# Reading a helix against a PIN domain: a walk through one designed interface

## The two partners and the site

The target is a PIN domain-containing protein from Balneolaceae. PIN domains are best known as nuclease folds.

Target sequence: MTFLDTNICLDLLAKRSPWHEDAEQLVAFHIKKSMKLGVSTISIPILTFLLKRYHKEIDTKNVLCNLIKFIGLLDVNRKMTEAAINSTWKDIEDCMQYECARYHNALMIITRNKQDFNQSEIPVMTSAEWVKEFCN

The binder is a 72-residue minibinder, and it meets the target through its third helix.

Starting binder sequence: SLRELIAEVEEEDLERILQEFAEQLYRVAERAGRMSEEEVERELFQARYEFVVKLIRGRQRARRRRAEARRQ

Predicted complex (target, then binder):
Amino acid sequence: MTFLDTNICLDLLAKRSPWHEDAEQLVAFHIKKSMKLGVSTISIPILTFLLKRYHKEIDTKNVLCNLIKFIGLLDVNRKMTEAAINSTWKDIEDCMQYECARYHNALMIITRNKQDFNQSEIPVMTSAEWVKEFCN
Amino acid sequence: SLRELIAEVEEEDLERILQEFAEQLYRVAERAGRMSEEEVERELFQARYEFVVKLIRGRQRARRRRAEARRQ
């Protein structure tokens, strides 16, 4: 399973240039190869806020409904949340995403900002790096 | 590059990673006659994906050990 950071999902849903093209190709390739994608449940309220505030033209519920048809929605429980709060990570939200990815056995984390995941034991790539490595 | 990844992984870890990859490819080959072309391609890609993931983890492990050695 390949885990998507919230910012990758935002690039997809809001078609944010230039990043959305590689993110779309990454998703299309996972679908073509029947490879699983995942996103944390905590990403949904964050995406809702960002879309409603900065992308008012987008039907937020509709695009989120469509997103989770292709990307597995992964639970974040109390234990993962406690681990994030007690961790050395500066950003609790990023650590909660990491704990979610780890619990659900992610092979890879995709993000726009690799430094946000610099303490990850799971390999981390940008969408561009993933496409370069696997789609050629 | 894949060559650069391989060069950074410690020899013992690399031997294990290569063996696991070879075993996975062998299992796909054994089942290929019972699978569609699309299913074979999917399983070969999965094997390649896991192989690259293991190499990246191996490089991370090697880099951490070098950093730890410098502090001692």
């Amino acid at each position: 399973m390949t885990f998507l950071d919230t910012n990758i999902c935002l690039d997809l849903l809001a078609k944010r240039s230039p990043w959305h093209e590689d993110a779309e190709q990454l998703v299309a390739f996972h679908i073509k190869k029947s490879m699983k994608l995942g996103v944390s449940t905590i990403s949904i309220p964050i995406l809702t806020f960002l879309l409603k505030r900065y992308h008012k033209e987008i039907d937020t519920k509709n695009v989120l409904c469509n997103l989770i048809k292709f990307i597995g929605l992964l639970d974040v429980n109390r234990k993962m949340t406690e681990a994030a709060i007690n961790s050395t990570w500066k950003d609790i939200e990023d650590c909660m995403q990491y704990e979610c990815a780890r619990y659900h056995n992610a092979l890879m984390i995709i993000t726009r900002n690799k430094q946000d995941f610099n303490q990850s034991e799971i390999p981390v790539m940008t969408s561009a790096e993933w496409v370069k490595e696997f789609c050629n | 590059s894949l060559r650069e990844l391989i060069a950074e992984v410690e020899e013992e870890d690399l031997e294990r990673i290569l063996q696991e990859f070879a075993e996975q490819l062998y299992r796909v080959a054994e089942r290929a006659g019972r699978m569609s072309e699309e299913e074979v391609e999917r399983e070969l890609f999965q094997a390649r994906y896991e192989f690259v993931v293991k190499l990246i983890r191996g490089r991370q492990r090697a880099r951490r050990r070098r950093a730890e050695a410098r502090r001692q």

The target's side of the site is mixed. Phe29, Lys33, Trp130, Glu133 and Phe134 lie in helices, Thr2 and Met108 in strands, and Ser34, Met35, Leu107, Glu121 and Pro123 in loops. So there are greasy and aromatic surfaces to cover, with charged residues among them.

In the starting design, the binder's Phe45 packs against target Phe29, Lys33, Met35, Trp130 and Phe134. One helical turn on, binder Tyr49 hydrogen-bonds to Thr2 and Trp130 and packs against Met35, Leu107, Met108, Trp130 and Phe134. Binder Val52 touches Phe134, Val53 touches Leu107 and Pro123, and Ile56 and Arg57 rest on Pro123. At the edges, Arg42 lies against Lys33 and Ser34, while the side chains of Arg48 and Gln60 hydrogen-bond to the backbone of Glu133 and Glu121.

Everything below, structures and binding changes alike, is computed by a model from predicted interfaces; nothing has been measured at the bench. Each variant is compared with the running best, which at first is the starting design.

## Around Tyr49 and Arg48

I'd call Tyr49→Arg with Ile56→Thr a loser for binding the target, and by a large predicted margin. The running best stays as it is. Tyr49 gives up an aromatic ring that both packs and hydrogen-bonds, and Ile56 gives up its greasy contact with Pro123. The model finds no trustworthy placement for the variant, so there are no new contacts to read. A likely reason is that arginine brings a positive charge to a largely apolar patch, though the two mutations are not separated here.

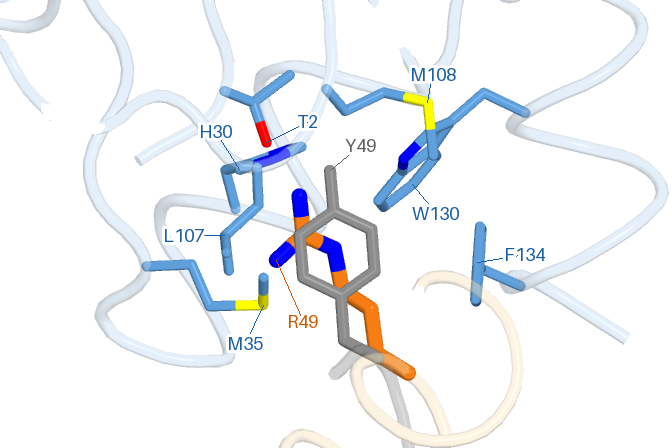
Close-up of Tyr49→Arg laid onto the earlier design's pose, with the old side chain in gray, the new one in orange and target residues including Thr2, Met35, Trp130 and Phe134 in blue. The close-ups each come from a single predicted structure, whose polar contacts are dashed; the text counts only contacts that most of the models share.

Binding of this binder to the target, given Glu38→Leu and Arg48→Gly, stays about level in the prediction. Neither mutation is carried forward. Position 38 has no steady contact with the target before or after. Position 48 does change: arginine's hydrogen bond to the backbone of Glu133 and its packing on Phe134 both vanish, since glycine has no side chain to offer. Elsewhere, binder Arg42 picks up a hydrogen bond to Ser34, which may help offset the loss. Arg48's contacts, then, look replaceable.

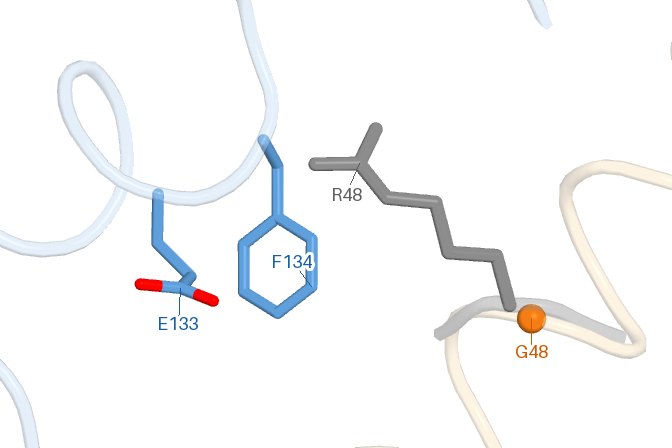
Close-up of Arg48→Gly, with target residues Glu133 and Phe134.

## From the Lys33 end to the Pro123 end

If we introduce Glu41→Leu and Arg42→Tyr, what we will see is looser binding, according to the model. The running best is unchanged. Before the mutations, Glu41 only grazes target Lys33, and Arg42 packs against Lys33 and Ser34. Afterwards the pose is too uncertain to say what leucine and tyrosine touch. One plausible factor is that leucine removes a negative charge close to a positive lysine, but the pair was tested together and the blame can't be assigned.

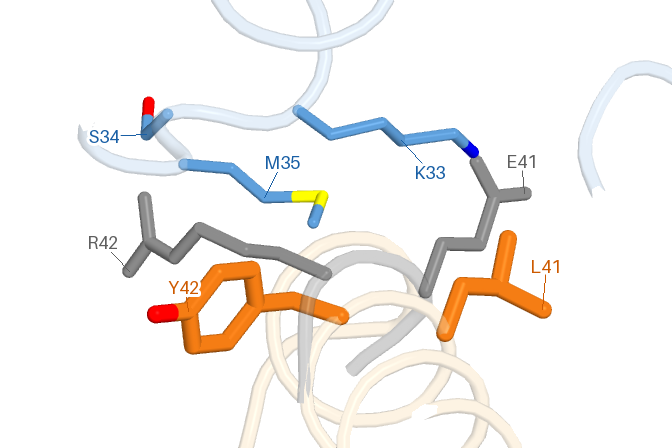
Close-up of Arg42→Tyr and Glu41→Leu, with target residues Lys33, Ser34 and Met35.

With Val53→Met and Arg57→Ala, the predicted affinity of the binder for the target falls, and falls a long way. Neither mutation is kept. Val53 sits on Leu107 and Pro123, and Arg57 also lies along Pro123. The variant has no reliable modelled pose, so its replacement contacts are unknown. Methionine is longer than valine and may not fit the same space, while alanine is too short to cover what arginine covered. Either could contribute.

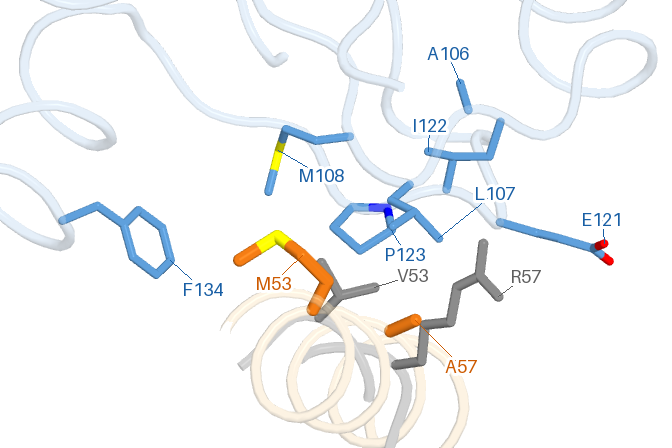
Close-up of Val53→Met and Arg57→Ala, with target residues including Leu107, Glu121 and Pro123.

I'd call Glu41→Asp with Gln60→Ile a winner for binding the target, as the model predicts it. Both mutations are carried forward into a new running best. Asp41 keeps the negative charge of glutamate on a shorter side chain, and now forms a salt bridge with target Lys33. At the other end of the helix, Gln60 loses its hydrogen bond to the backbone of Glu121, and Ile60 makes only slight contact with Ser120 and Glu121. Meanwhile binder Arg64 gains a salt bridge with Glu121. The two new charge pairs probably outweigh the lost hydrogen bond, though which mutation matters more is not shown.

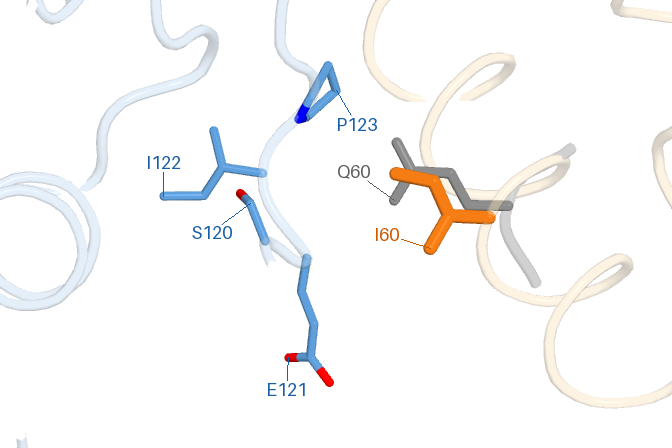
Close-up of Gln60→Ile, with target residues Ser120, Glu121, Ile122 and Pro123.

Binding of this binder to the target, given Val53→Leu and Ile56→Leu, drops in the prediction. The running best keeps Val53 and Ile56. Here the direct contacts are no help as an explanation: Leu53 still packs on Leu107 and Pro123, and Leu56 still packs on Pro123. The losses are elsewhere. Asp41 no longer pairs with Lys33, Arg42 no longer packs on it, and Tyr49 loses its hydrogen bond to Thr2. Perhaps the bulkier leucine at 53 shifts the helix slightly. The lesson for a student is that a residue can keep its own contacts and still accompany losses further along.

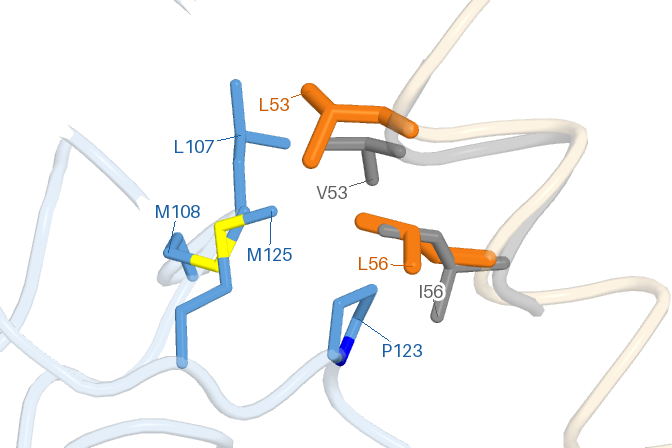
Close-up of Val53→Leu and Ile56→Leu, with target residues Leu107, Met108, Pro123 and Met125.

## The central face of helix 3

If we introduce Tyr49→Met and Val52→Leu, what we will see is much looser binding, by the model's estimate. Neither is adopted. Tyr49 starts with hydrogen bonds to Thr2 and Trp130 and broad packing around them; Val52 starts against Phe134. The new arrangement can't be placed with confidence. Methionine is greasy enough for this patch, but it has neither an aromatic ring nor a hydroxyl, which is a reasonable suspect for the loss. Val52→Leu may add to it.

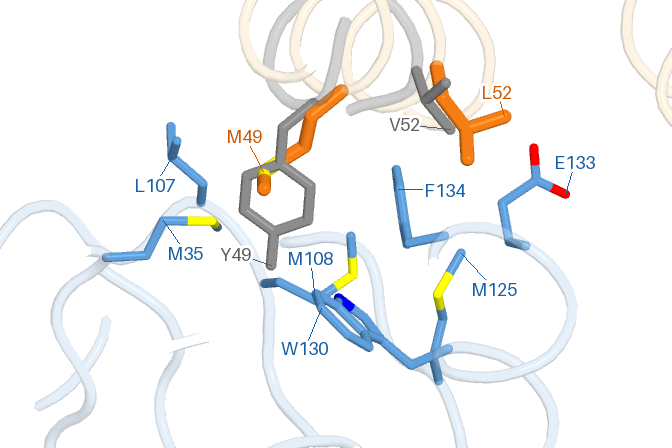
Close-up of Tyr49→Met and Val52→Leu, with target residues including Met35, Met108, Trp130 and Phe134.

With Tyr49→Val and Ile56→Tyr, the affinity of the binder for the target is expected to fall. The running best stands. This time the pose is readable. Val49 reaches only Met35 and Phe134, so both hydrogen bonds and the packing on Leu107, Met108 and Trp130 are gone. Tyr56 does more than isoleucine did, touching Met125 as well as Pro123, and Val52 gains contact with Glu133. Those gains evidently don't compensate, probably because valine is too small to fill tyrosine's place.

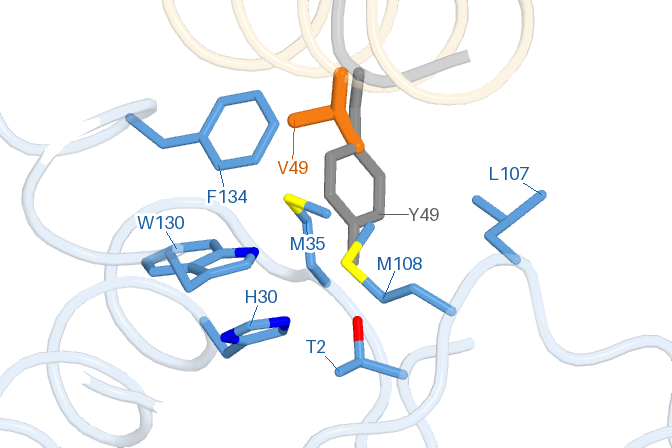
Close-up of Tyr49→Val, with target residues including Thr2, Met35, Leu107, Met108, Trp130 and Phe134.

I'd call Phe45→Asp with Val52→Ala a loser for binding the target, with a large predicted drop. Both are set aside. In the running best, Phe45 packs on Phe29, Lys33, Met35 and Phe134, and Val52 on Phe134. The model gives no dependable pose for the variant. Aspartate is small and charged where a large ring sat among mostly apolar neighbors, and that is the likelier trouble, although Val52→Ala also trims a contact.

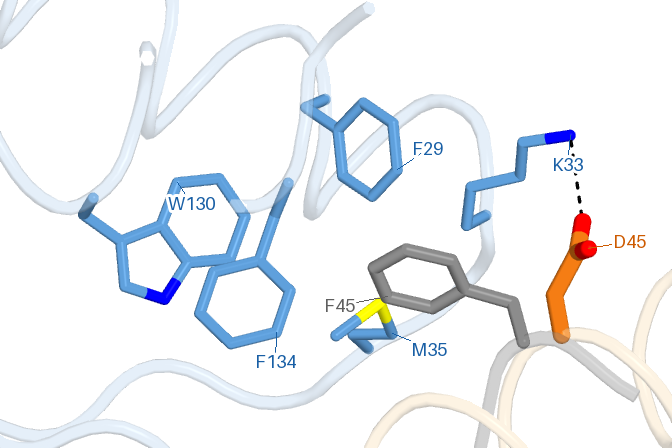
Close-up of Phe45→Asp, with target residues Phe29, Lys33, Met35, Trp130 and Phe134.

Binding of this binder to the target, given Tyr49→Phe and Val53→Ile, drops sharply in the model. The running best is untouched. Phenylalanine keeps the ring of tyrosine and lacks only the hydroxyl, so it can't make the side-chain hydrogen bonds to Thr2 and Trp130. Isoleucine is a little larger than valine at a position facing Leu107 and Pro123. With no confident pose to inspect, the size of the drop isn't fully explained; the missing hydroxyl is a fair suspicion, not a demonstrated cause.

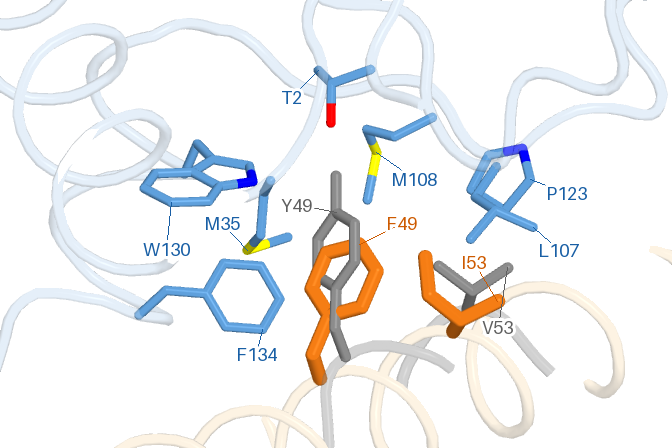
Close-up of Tyr49→Phe and Val53→Ile, with target residues including Thr2, Leu107, Pro123 and Trp130.

If we introduce Val52→Met and Arg57→Met, what we will see is looser predicted binding. Val52 and Arg57 remain. The contacts don't account for this: Met52 touches Glu133 in addition to Phe134, and Met57 still packs on Pro123. One difference they leave out is that Arg57→Met removes a positive charge, but whether that matters here is open.

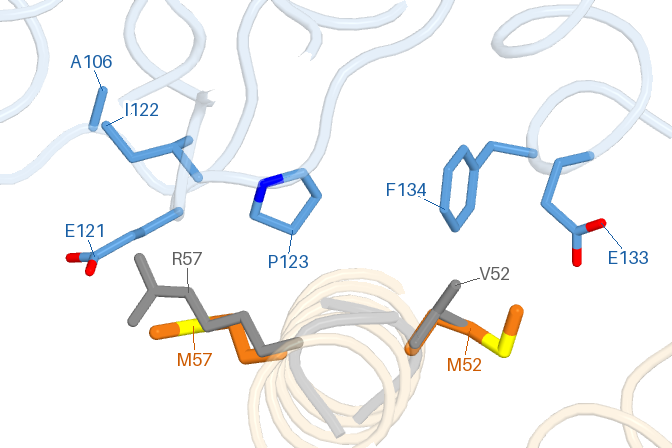
Close-up of Arg57→Met and Val52→Met, with target residues including Pro123, Glu133 and Phe134.

## The Lys33 edge and the Glu133 edge

With Arg42→Gln and Val53→Ala, the affinity of the binder for the target rises, the model predicts. Both mutations join the running best. Arg42 had been packing on Lys33, placing two positive side chains together. Gln42 is uncharged; it packs on Lys33 and Ser34, and its side chain hydrogen-bonds to the backbone of Lys32. Ala53 keeps Leu107 but gives up Pro123. Relief of the like-charge pairing is a sensible explanation for part of the gain, though the smaller residue at 53 could share in it.

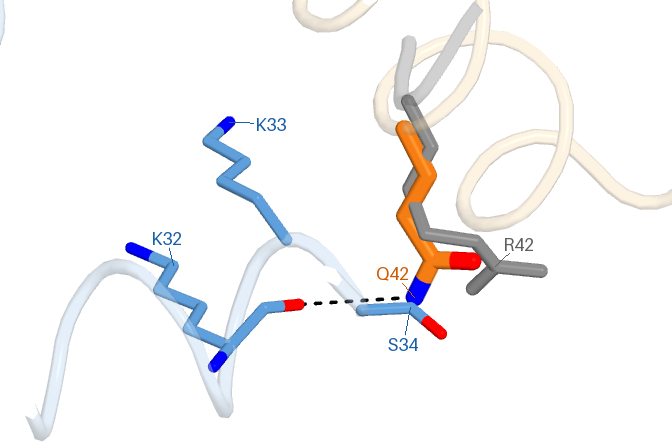
Close-up of Arg42→Gln, with target residues Lys32, Lys33 and Ser34.

I'd call Arg48→Phe with Ile56→Lys a winner for binding the target, again as a prediction. Both are carried forward. Arg48 had a side-chain hydrogen bond to the backbone of Glu133; Phe48 trades it for packing on Phe134. Lys56 keeps hold of Pro123, adds Met108, and forms a salt bridge with Glu133. An aromatic residue beside an aromatic one, and a positive charge beside a negative one, both suit this edge. Which contributes more can't be told.

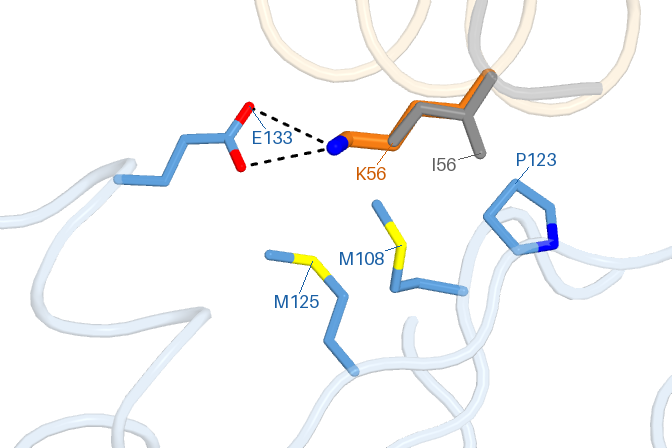
Close-up of Ile56→Lys, with target residues Met108, Pro123, Met125 and Glu133.

## The rim and the Phe29 side

Binding of this binder to the target, given Gln46→Lys and Arg70→Glu, stays roughly level in the prediction. The running best is retained. Gln46 brushes Met35 and Leu107, whereas Lys46 packs on Met35 alone. Position 70 has no steady contact in either version, so even a reversal of charge there has little to act on directly.

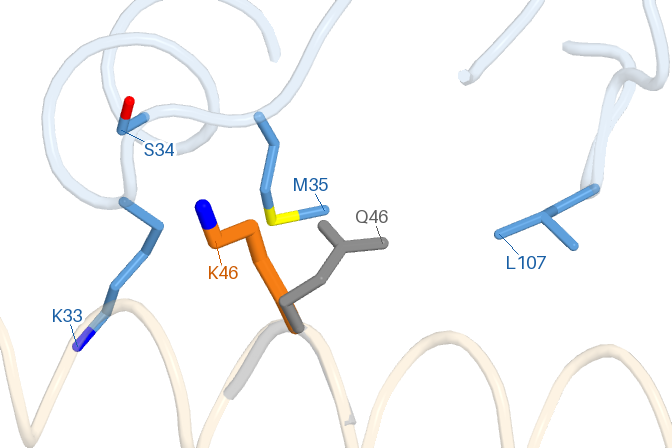
Close-up of Gln46→Lys, with target residues Lys33, Ser34, Met35 and Leu107.

If we introduce Glu30→Arg and Lys54→Gln, what we will see is steady binding, or close to it, in the model. Neither mutation is taken up. Residue 30, on the binder's second helix, doesn't engage the target before or after. Lys54 has no lasting contact either, and Gln54 gains only a faint one with Leu107. Changes this peripheral plausibly leave the interface much as it was.

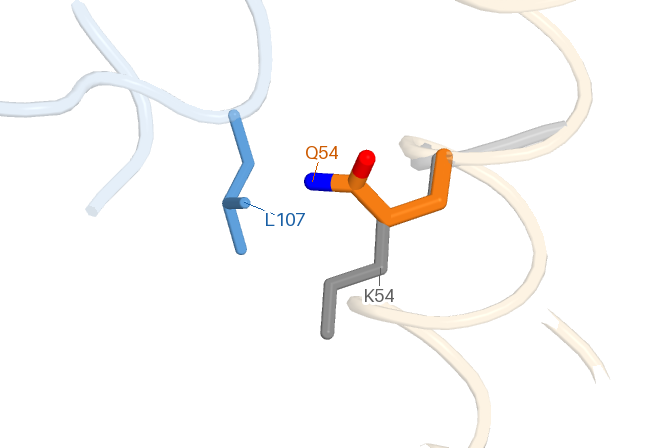
Close-up of Lys54→Gln, with target residue Leu107.

With Phe45→Met and Arg64→Lys, the predicted affinity of the binder for the target falls steeply. Phe45 and Arg64 stay. Phe45 is packed on Phe29, Lys33, Met35 and Phe134; Arg64 has a salt bridge with Glu121 and side-chain hydrogen bonds to the backbone of Gln119 and Ser120. No convincing pose emerges for the replacements. Methionine is apolar but not aromatic, which may be what this spot misses. Lysine keeps the positive charge, yet its share of the loss is unknown.

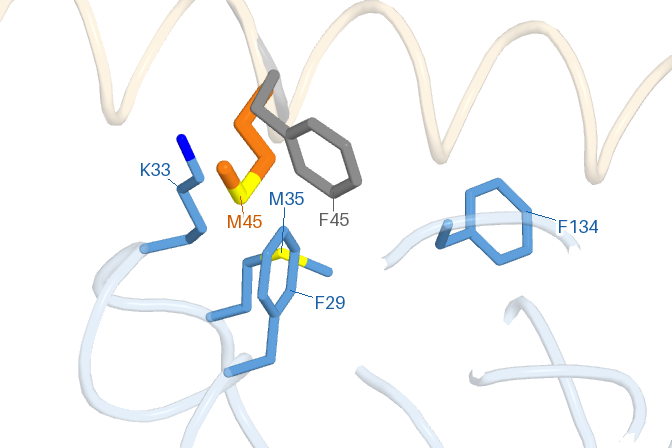
Close-up of Phe45→Met laid onto the earlier design's pose, with target residues Phe29, Lys33, Met35 and Phe134.

I'd call Phe45→Met with Ala53→Ser a loser for binding the target, once more by a large predicted margin. The running best keeps Phe45 and Ala53. Ala53 had been packing on Leu107, and serine is slightly larger and polar, but the variant's pose is again unclear. Phe45→Met has now met a steep predicted loss beside two different partners. That strengthens the suspicion that the lost ring matters, without isolating it.

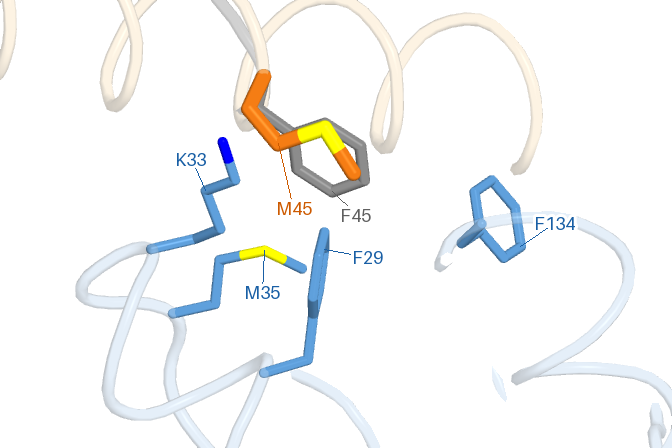
Close-up of Phe45→Met laid onto the earlier design's pose, with target residues Phe29, Lys33, Met35 and Phe134.

## The final complex

The overall best is the running best that carries Glu41→Asp, Arg42→Gln, Arg48→Phe, Val53→Ala, Ile56→Lys and Gln60→Ile. Its predicted binding is far better than the starting design's, and its modelled interface is confident.

Final binder sequence: SLRELIAEVEEEDLERILQEFAEQLYRVAERAGRMSEEEVDQELFQAFYEFVAKLKRGRIRARRRRAEARRQ

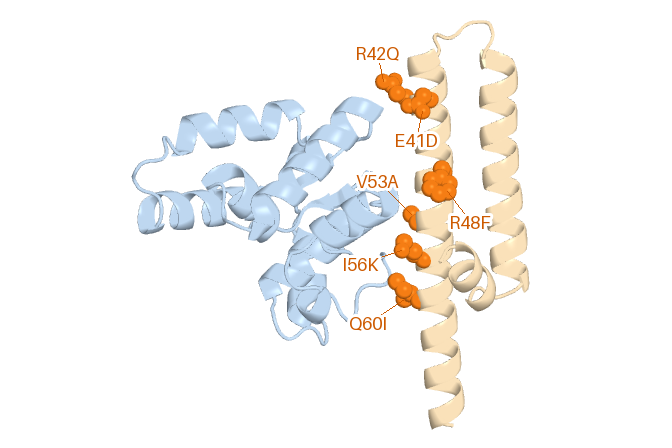
The whole final complex, with the target in pale blue, the binder in pale orange and the side chains that differ from the start as orange spheres.

## What this target wants from a binder

The predictions favor a helix with an aromatic core and charges matched at its edges. At the core are binder Phe45 and Tyr49. Position 45 seems to want a large aromatic side chain against Phe29, Met35 and Phe134; aspartate and methionine both came with large predicted losses. Position 49 seems to want tyrosine, ring and hydroxyl together, since arginine, methionine, valine and phenylalanine all fared worse. Each was tested with a partner mutation, so these remain strong suspicions.

Beside the core, keep valine at 52, where leucine, alanine and methionine all appeared in weaker variants. At 53, small looks better: alanine came with a gain, while methionine, leucine and isoleucine came with losses. Serine also appeared in a failure, but alongside Phe45→Met, so it is unresolved. Position 48 tolerates glycine, and phenylalanine against Phe134 is the predicted choice.

At the edges, match the target's charges. Aspartate at 41 answers Lys33, lysine at 56 answers Glu133, and arginine at 64 answers Glu121. Glutamine at 42 sits better near Lys33 than arginine does, in the model's view. Arginine at 57 is worth keeping over Pro123, and isoleucine at 60 is acceptable there too. Avoid charge in the aromatic core, extra bulk at 53, and effort spent on positions such as 30, 38 and 70, which don't steadily touch the target.